# Mutating an antibody Fv against the Csac_0995 ACT domain

The target was the ACT domain of Csac_0995, a UPF0735 protein from Caldicellulosiruptor saccharolyticus.

Target sequence: TLALVLQDVPGILSKILNIISDTNANILTINQNIPLGGIATVTISIRTSDMTKSVKELIQEIERVDGVKKIEILGR

Starting Fv, numbered sequentially along each chain: VH: QVQLQQWGAGLLKPSETLSLTCAVYGVSLSKYFWYWIRQPPGKGLEWIGEIFVGVNANYNPSLKSRVTISVDTSKNQFSLKLSSVTAADTAVYYCARSDSYIGGKVTFPLDIWGQGTMVTVSS VL: DIQMTQSPSSLSASVGDRVTITCRASQSIFDDLNWYQQKPGKAPKLLIYAASSLQSGVPSRFSGSGSGTDFTLTISSLQPEDFATYYCQQDDKVPDTFGQGTKLEIK

Structure prediction before any mutation:
Amino acid sequence: TLALVLQDVPGILSKILNIISDTNANILTINQNIPLGGIATVTISIRTSDMTKSVKELIQEIERVDGVKKIEILGR
Amino acid sequence: QVQLQQWGAGLLKPSETLSLTCAVYGVSLSKYFWYWIRQPPGKGLEWIGEIFVGVNANYNPSLKSRVTISVDTSKNQFSLKLSSVTAADTAVYYCARSDSYIGGKVTFPLDIWGQGTMVTVSS
Amino acid sequence: DIQMTQSPSSLSASVGDRVTITCRASQSIFDDLNWYQQKPGKAPKLLIYAASSLQSGVPSRFSGSGSGTDFTLTISSLQPEDFATYYCQQDDKVPDTFGQGTKLEIK
């Protein structure tokens, strides 16, 4: 189980979720805080065992979406 | 200061299993990617594989059938095993870390390296 | 696998020279390119990440440029401590791959 912590501008979460889904990652939870200054923190927990790409490749693809300010990953 | 200290047997016979350990000081294993890289004498660098805690390791396809990278979070250590070694596996082996959470651009540069362990596989 | 080709393989230069080393990827790696310096008997040291970002503690005479497939490391005024082997590395696709190295020697 892996948690992605994102900082993004509003309106791009659907693109991010599509990218995750296209890798066959299993999305377990989504938690989004109220945006401050137009930037939201989103925590997405995923199961990675069935992914068709590496986690690094997933993170790089998400980072390339316009509006993603920061992405971190946390184990467990 | 983040430091990586590595150890393991430096002389092996063909068919034995190479086993190296990297101890991590100054940070938790759980926040970073951890790597093994090797360099045959006088040659360039070869990526062996990577691991992130809680995620299956990724390995160089050229080595995948023989390599295992493991973590021990209780000791803040990660390890390399490479089975069925031959002379071609003679190299300096490095552990390394990437720290790459930089706004708007994510790469996984190897910003901290262990000192290296020379492993010689005798004939 | 993404092949990384460095040019030149070796280079002789004098203290004070401007030195340029290039790295070409076999397919686009965006800006996912890192540069390392390695001295004999030592582990590599990160110089540049994300094609052009200078690592903390690295002198400003080092700079990186490029995107896509063609990348350049520049040393603006060569110092005695800069004689070493330089490697590029892509981290866009698994497995990560390194260039074959460029040995920079004193003339």

All structures and changes in binding described here came from computation, not experiment.

## The loops facing the target helix

The first mutant combined heavy Y101→H + G104→F + K105→Y in CDR-H3 with light D92→Y in CDR-L3. Heavy Y101 and K105 had grazed target I71 and E63, heavy G104 had no steady partner, and light D92 had formed a salt bridge with target R64. Predicted affinity was far lower. No reliable complex emerged, leaving the cause unclear.

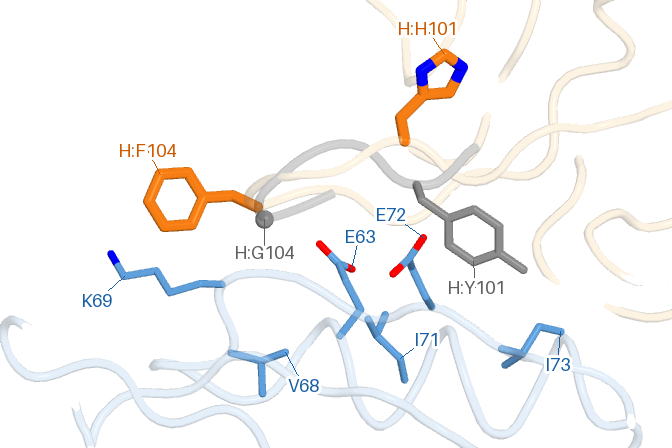
Heavy Y101→H + G104→F overlaid on the earlier pose near target E63, K69 and I71, with old side chains gray, new ones orange and target residues blue. In every panel, a dashed line is a polar contact in that particular model; the description keeps to bonds found in a majority of the models.

Heavy F33→M + F108→Y changed rings in CDR-H1 and CDR-H3 that both lay against target K56, and against I73 and Q60 respectively. This mutant was predicted to bind far worse and could not be placed with confidence. The space around target K56 may be sensitive to side-chain shape.

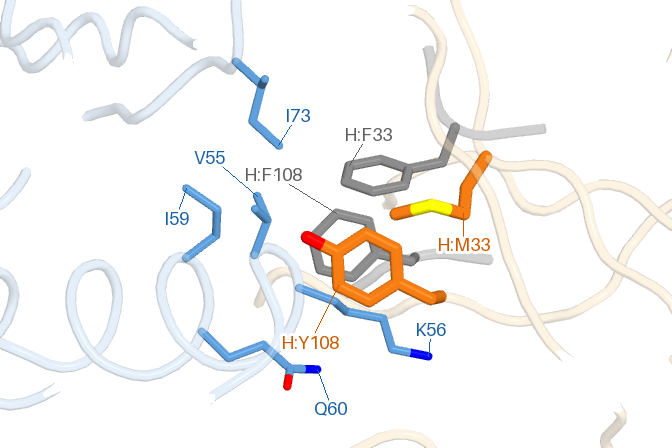
Heavy F33→M + F108→Y with target K56, Q60 and I73.

Next came heavy S30→F + Y35→K + F108→V with light D32→S. Heavy S30 had brushed target G75, heavy Y35 and F108 had contacted target K56, and light D32 had paired with target R64. The set was predicted to diminish binding greatly. No dependable pose was found, though a new lysine beside target K56 could have repelled it.

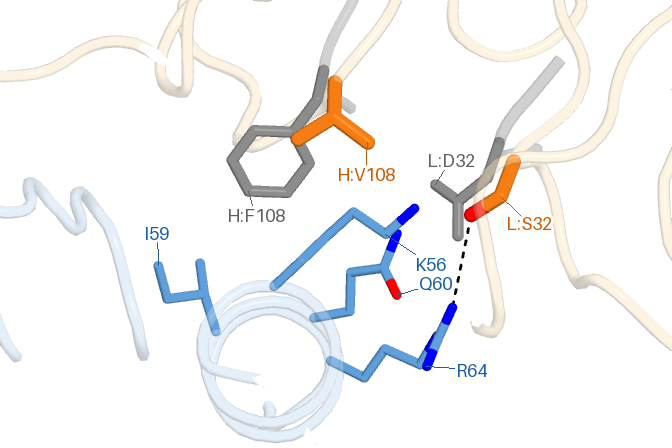
Heavy F108→V + light D32→S with target K56, Q60 and R64.

Heavy V55→E + Y101→P with light D92→G altered a CDR-H2 contact with target L2 and V55, the faint touch on target I71 and a salt bridge to target R64. Predicted affinity was lower. The binding geometry was uncertain, but proline and glycine might have disturbed their loops.

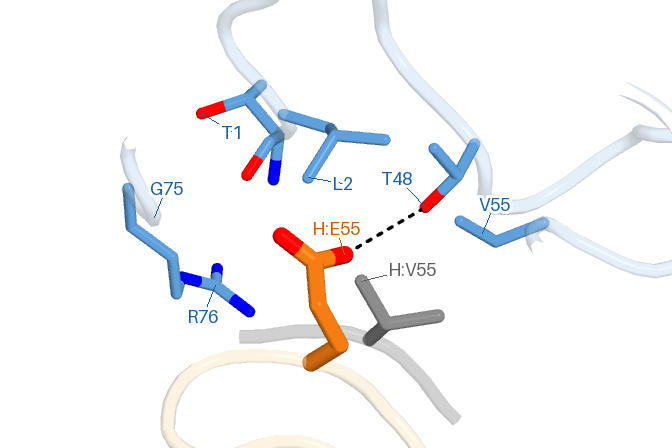
Heavy V55→E with target T1, L2, T48 and V55.

Heavy V106→R + light F30→Y replaced a CDR-H3 valine lying against target I59 and E63, its backbone hydrogen-bonded to the latter, and a CDR-L1 ring resting on target R64. The pair was predicted to boost binding and became the best design so far. Heavy R106 formed a salt bridge with target E63, while light Y30 stayed on target R64. Heavy I102 also gained contact with target I59 and E63 and a backbone-to-backbone hydrogen bond with target I71, so a better-seated loop may have contributed.

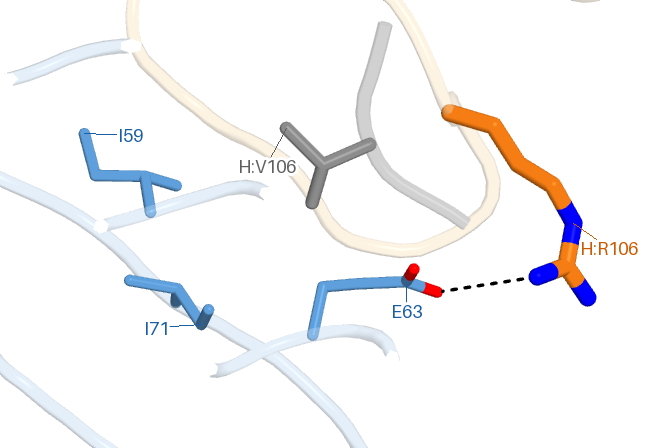
Heavy V106→R with target I59, E63 and I71.

## The aromatic contacts along the target strands

On this new background, heavy F33→E + Y101→F + G103→W was joined by light Y30→R. Heavy F33 had touched target K56 and I73, heavy Y101 and G103 had lain near target K70, and light Y30 had covered target R64. Binding was predicted to be far worse, with no trustworthy pose. Putting charges in place of contacting rings was one plausible cost.

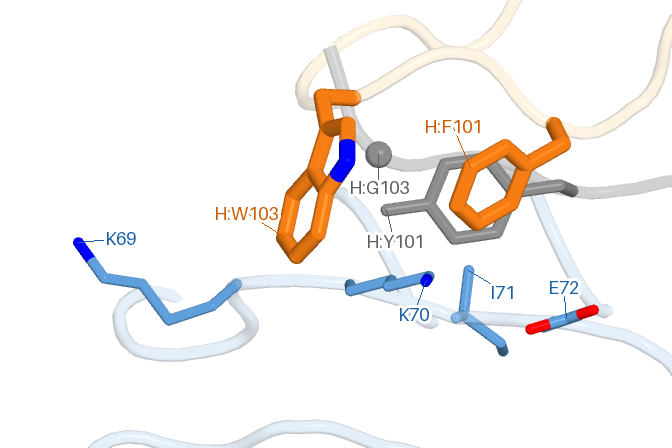
Heavy Y101→F + G103→W with target K69, K70 and E72.

Heavy F52→K + N58→Q in CDR-H2 came with light I29→V + Y30→F. Heavy F52 had covered target L2, I73, L74 and G75, heavy N58 had skimmed target S54, and of the light pair only Y30 had a steady partner, target R64. Predicted affinity was much lower. Without a credible pose, lysine on a hydrophobic patch was only a suspect.

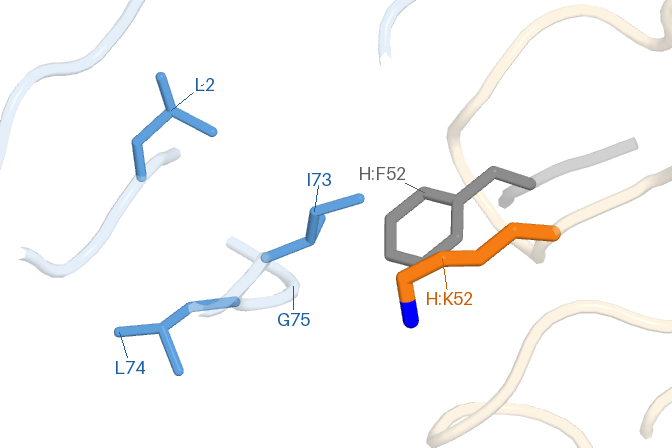
Heavy F52→K with target L2, I73, L74 and G75.

## Around target Q60, E63 and R64

Heavy K105→R with light D32→Y + D92→H replaced an unengaged lysine and the aspartates paired with target R64. The mutant was predicted to bind better and was carried forward. Heavy R105 formed a salt bridge with target E63, although near the like-charged R64. Light Y32 lay against target Q60 and R64, light H92 hydrogen-bonded to target Q60, and light K93 gained a salt bridge with target E57. Together these apparently outweighed the lost aspartate bridges and the contacts given up by heavy V55 and light V94.

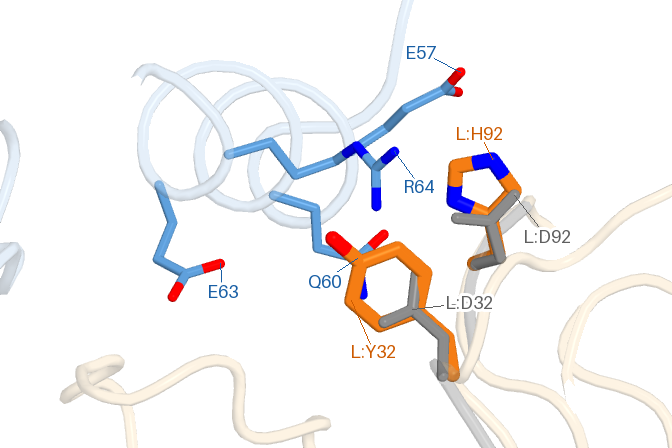
Light D32→Y + D92→H with target E57, Q60, E63 and R64.

## The target L2 and I73 patch and the adjoining helix

Heavy Y35→H + F52→Y changed a hydrogen-bond partner of target K56 and the ring covering the target's L2 and I73 patch. This was predicted to diminish binding. Heavy Y52 gained a hydrogen bond to the target I73 backbone but left L74 and G75, and heavy H35 made no lasting contact. Histidine was probably too short to reach target K56.

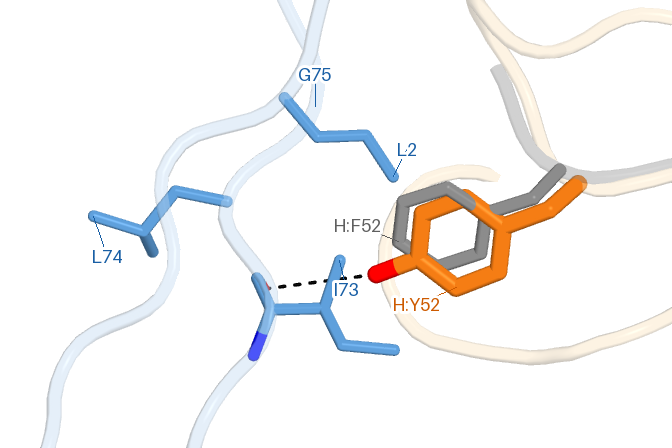
Heavy F52→Y with target L2, I73, L74 and G75.

Heavy F52→L + R105→I with light Y30→R + H92→G involved residues touching, in order, that same patch and target E63, R64 and Q60. Predicted affinity was far lower. Heavy L52 covered less of the patch, heavy I105 and light G92 made only glancing contacts, and light R30 put positive charge beside target R64. Lost polar bonds, including light K93's salt bridge, probably added to the repulsion.

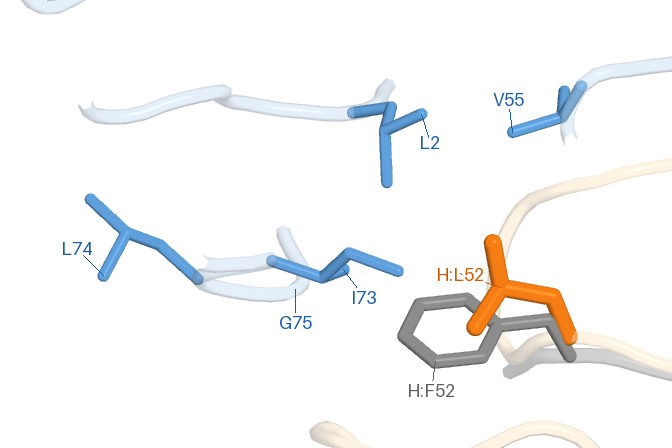
Heavy F52→L with target L2, I73, L74 and G75.

In heavy G103→S + R105→Y with light Y30→A + V94→K, the arginine had paired with target E63 and the tyrosine had covered target R64. The glycine and valine had only skimmed target K69 and S54. The mutant was predicted to bind worse. Heavy Y105 and light D31 engaged target R64, and light K94 met target S54, but these gains seemingly could not repay the lost E63 bridge and the missing ring at light 30.

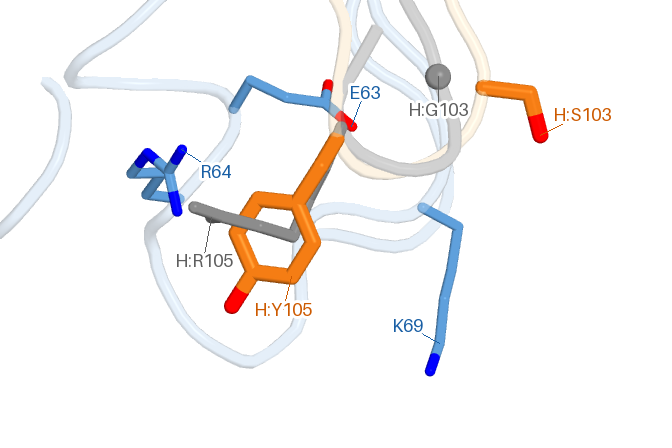
Heavy G103→S + R105→Y with target E63, R64 and K69.

Heavy Y35→D + F108→E put acids in place of a hydrogen-bond partner of target K56 and a ring spanning target K56, I59 and Q60. Lower affinity was predicted. Neither acid held a contact despite the nearby positive charge, suggesting that reach and shape mattered more here than added negative charge.

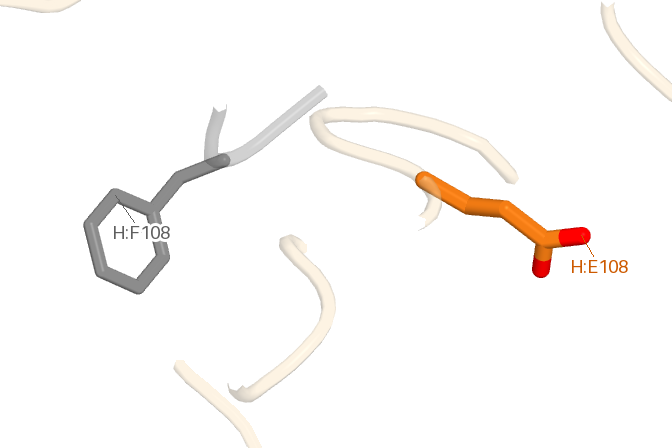
Heavy F108→E, with the old binder overlaid on the new pose and no target residue near enough to draw.

## The CDR-H3 surface and its neighbors

Heavy Y101→R + light Y32→H exchanged one tyrosine lying on target K70 and E72 and another on target Q60 and R64. The pair was predicted to diminish binding. Heavy R101 kept only target E72, while light H32 hydrogen-bonded to target Q60 but left R64. Light H92 and K93 also lost their bonds, so a smaller ring may have unsettled its neighbors.

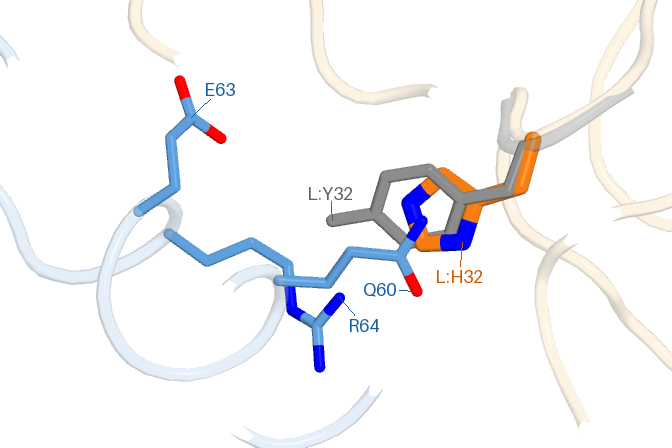
Light Y32→H with target Q60, E63 and R64.

Heavy K31→G + N58→E + G104→R + R106→A changed loosely engaged residues. Heavy N58 had brushed target S54, and heavy G104 target E63 and K69. Heavy K31 had no stable contact, nor by now did heavy R106. Predicted affinity was higher, making this the best design so far.

Heavy A106 nestled against target I59, Q60 and E63, its backbone hydrogen-bonding to Q60 and E63. Heavy E58 met target S54, while heavy Y101 and light Y32 gained bonds to the backbones of target I73 and Q60. Alanine may have let the loop settle closer, even with heavy R104 near the like-charged target K70, but no mutant isolated its effect.

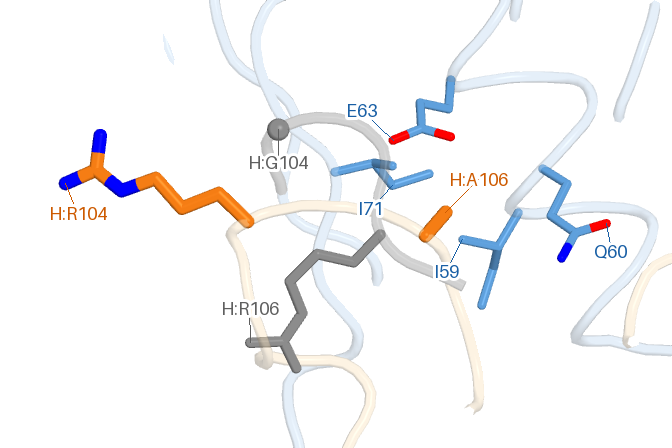
Heavy G104→R + R106→A near target I59, Q60, E63 and I71, with the old binder overlaid on the new pose.

Heavy G31→R + Y101→W was then combined with light Y32→R + D96→Y. Heavy G31 had grazed target G75, and heavy Y101 had held target E72 and I73. Light Y32 had bonded to target Q60, E63 and R64, and light D96 had paired with target K56. The mutant was predicted to bind far worse. Heavy R31 and light R32 formed salt bridges with target E72 and E63, but those of light D96 and heavy R105 disappeared. The new pairs apparently could not replace the old network.

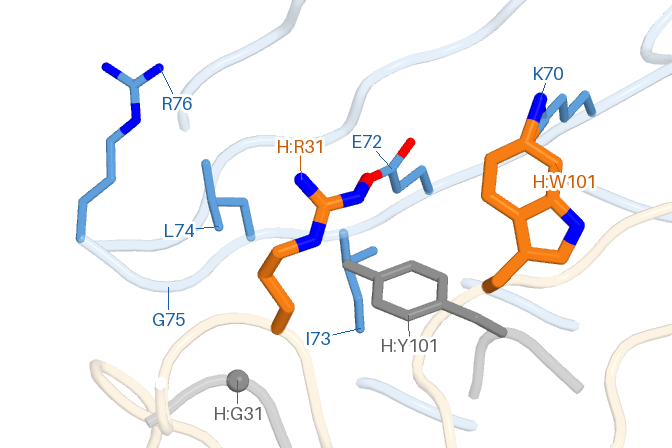
Heavy G31→R + Y101→W with target K70, E72 and L74.

Heavy V55→E + D99→S replaced a valine touching the target's own V55 and an aspartate with no regular partner. Predicted affinity was essentially unchanged, and the mutations were not kept. Heavy E55 touched target L2 and hydrogen-bonded to target T48 and the T1 backbone, while heavy E58 lost target S54 and heavy Y101 its bond to target I73. Gains and losses plausibly cancelled.

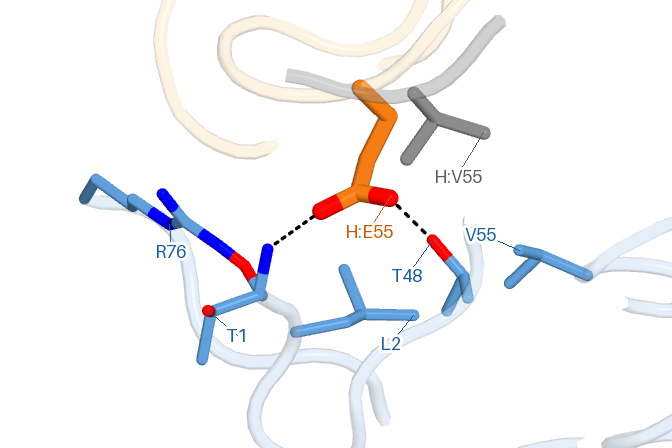
Heavy V55→E with target T1, L2, T48 and V55.

Heavy F52→Y + Y101→H + R105→L + A106→L altered the rings on the target strands, the salt bridge to target E63 and the alanine against the helix. The set was predicted to diminish binding sharply. Heavy Y52 kept its partners, but heavy H101 left target E72 and heavy L105 disengaged. Heavy L106 reached target I71 yet lost its backbone bond to target E63. A weaker hold on that glutamate was a likely cause.

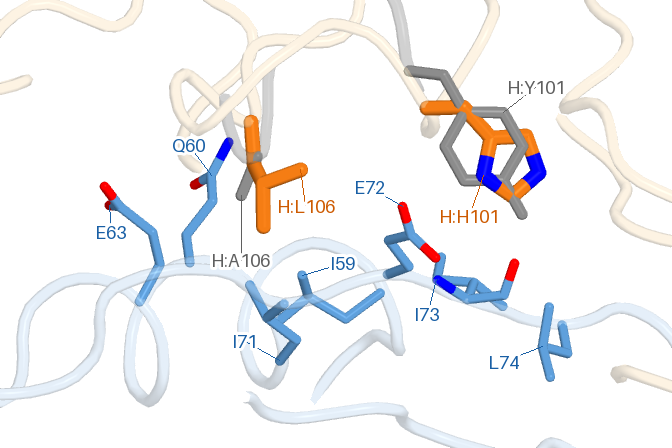
Heavy Y101→H + A106→L with target I59, E63, I71 and I73.

Heavy A106→K + light Y32→N changed residues that had both hydrogen-bonded to target Q60 and E63. Predicted affinity was much lower. Both replacements only skimmed the target, and heavy Y101 lost its strand contacts. Lysine may have fitted this loop arrangement poorly, while asparagine probably lacked tyrosine's reach.

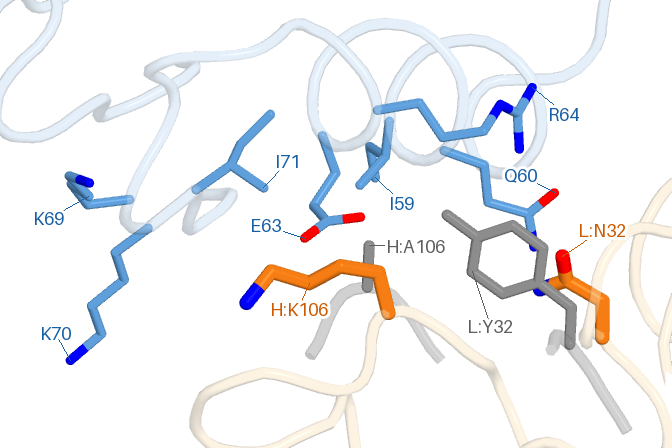
Heavy A106→K + light Y32→N with target Q60, E63, R64 and I71.

## The whole interface

The best design overall carried heavy K31→G + N58→E + G104→R + K105→R + V106→A and light F30→Y + D32→Y + D92→H. It was predicted to bind far better than the start, with moderate confidence in the modelled interface.

Final Fv: VH: QVQLQQWGAGLLKPSETLSLTCAVYGVSLSGYFWYWIRQPPGKGLEWIGEIFVGVNAEYNPSLKSRVTISVDTSKNQFSLKLSSVTAADTAVYYCARSDSYIGRRATFPLDIWGQGTMVTVSS VL: DIQMTQSPSSLSASVGDRVTITCRASQSIYDYLNWYQQKPGKAPKLLIYAASSLQSGVPSRFSGSGSGTDFTLTISSLQPEDFATYYCQQDHKVPDTFGQGTKLEIK

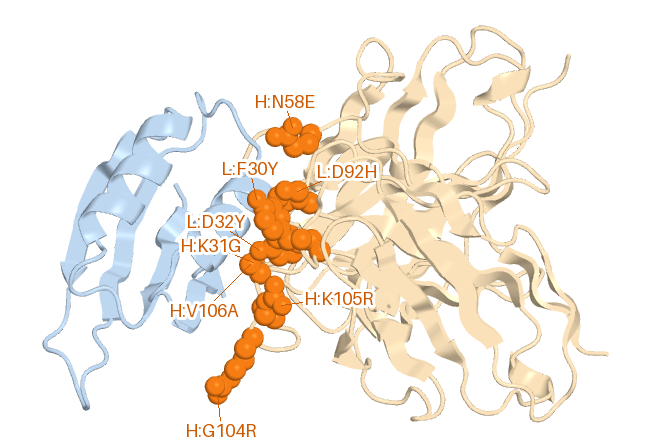
The final complex, with the target pale blue, the binder pale orange and side chains that differ from the start as orange spheres.

The predictions favored surrounding target K56 with rings at heavy F33 and F108, a hydrogen bond from heavy Y35, and acids at heavy E50 and light D96. On the target strands, they favored phenylalanine at heavy 52 over L2 and I73, and tyrosine at heavy 101 beside E72.

Along the target helix, the preferred combination put tyrosines at light 30 and 32 against R64, hydrogen-bonding residues at light 91 and 92 beside Q60, and positive charges at heavy 105 and light 93 opposite E63 and E57. Alanine suited heavy 106 in that setting, although arginine there had been part of an earlier gain.

The predictions argued against replacing the contacting rings with charged or short side chains, giving up the salt bridges to target K56 or E63, and placing arginine at light 30 beside target R64. Because every mutant combined mutations, these preferences were firmer for the combinations than for any single residue.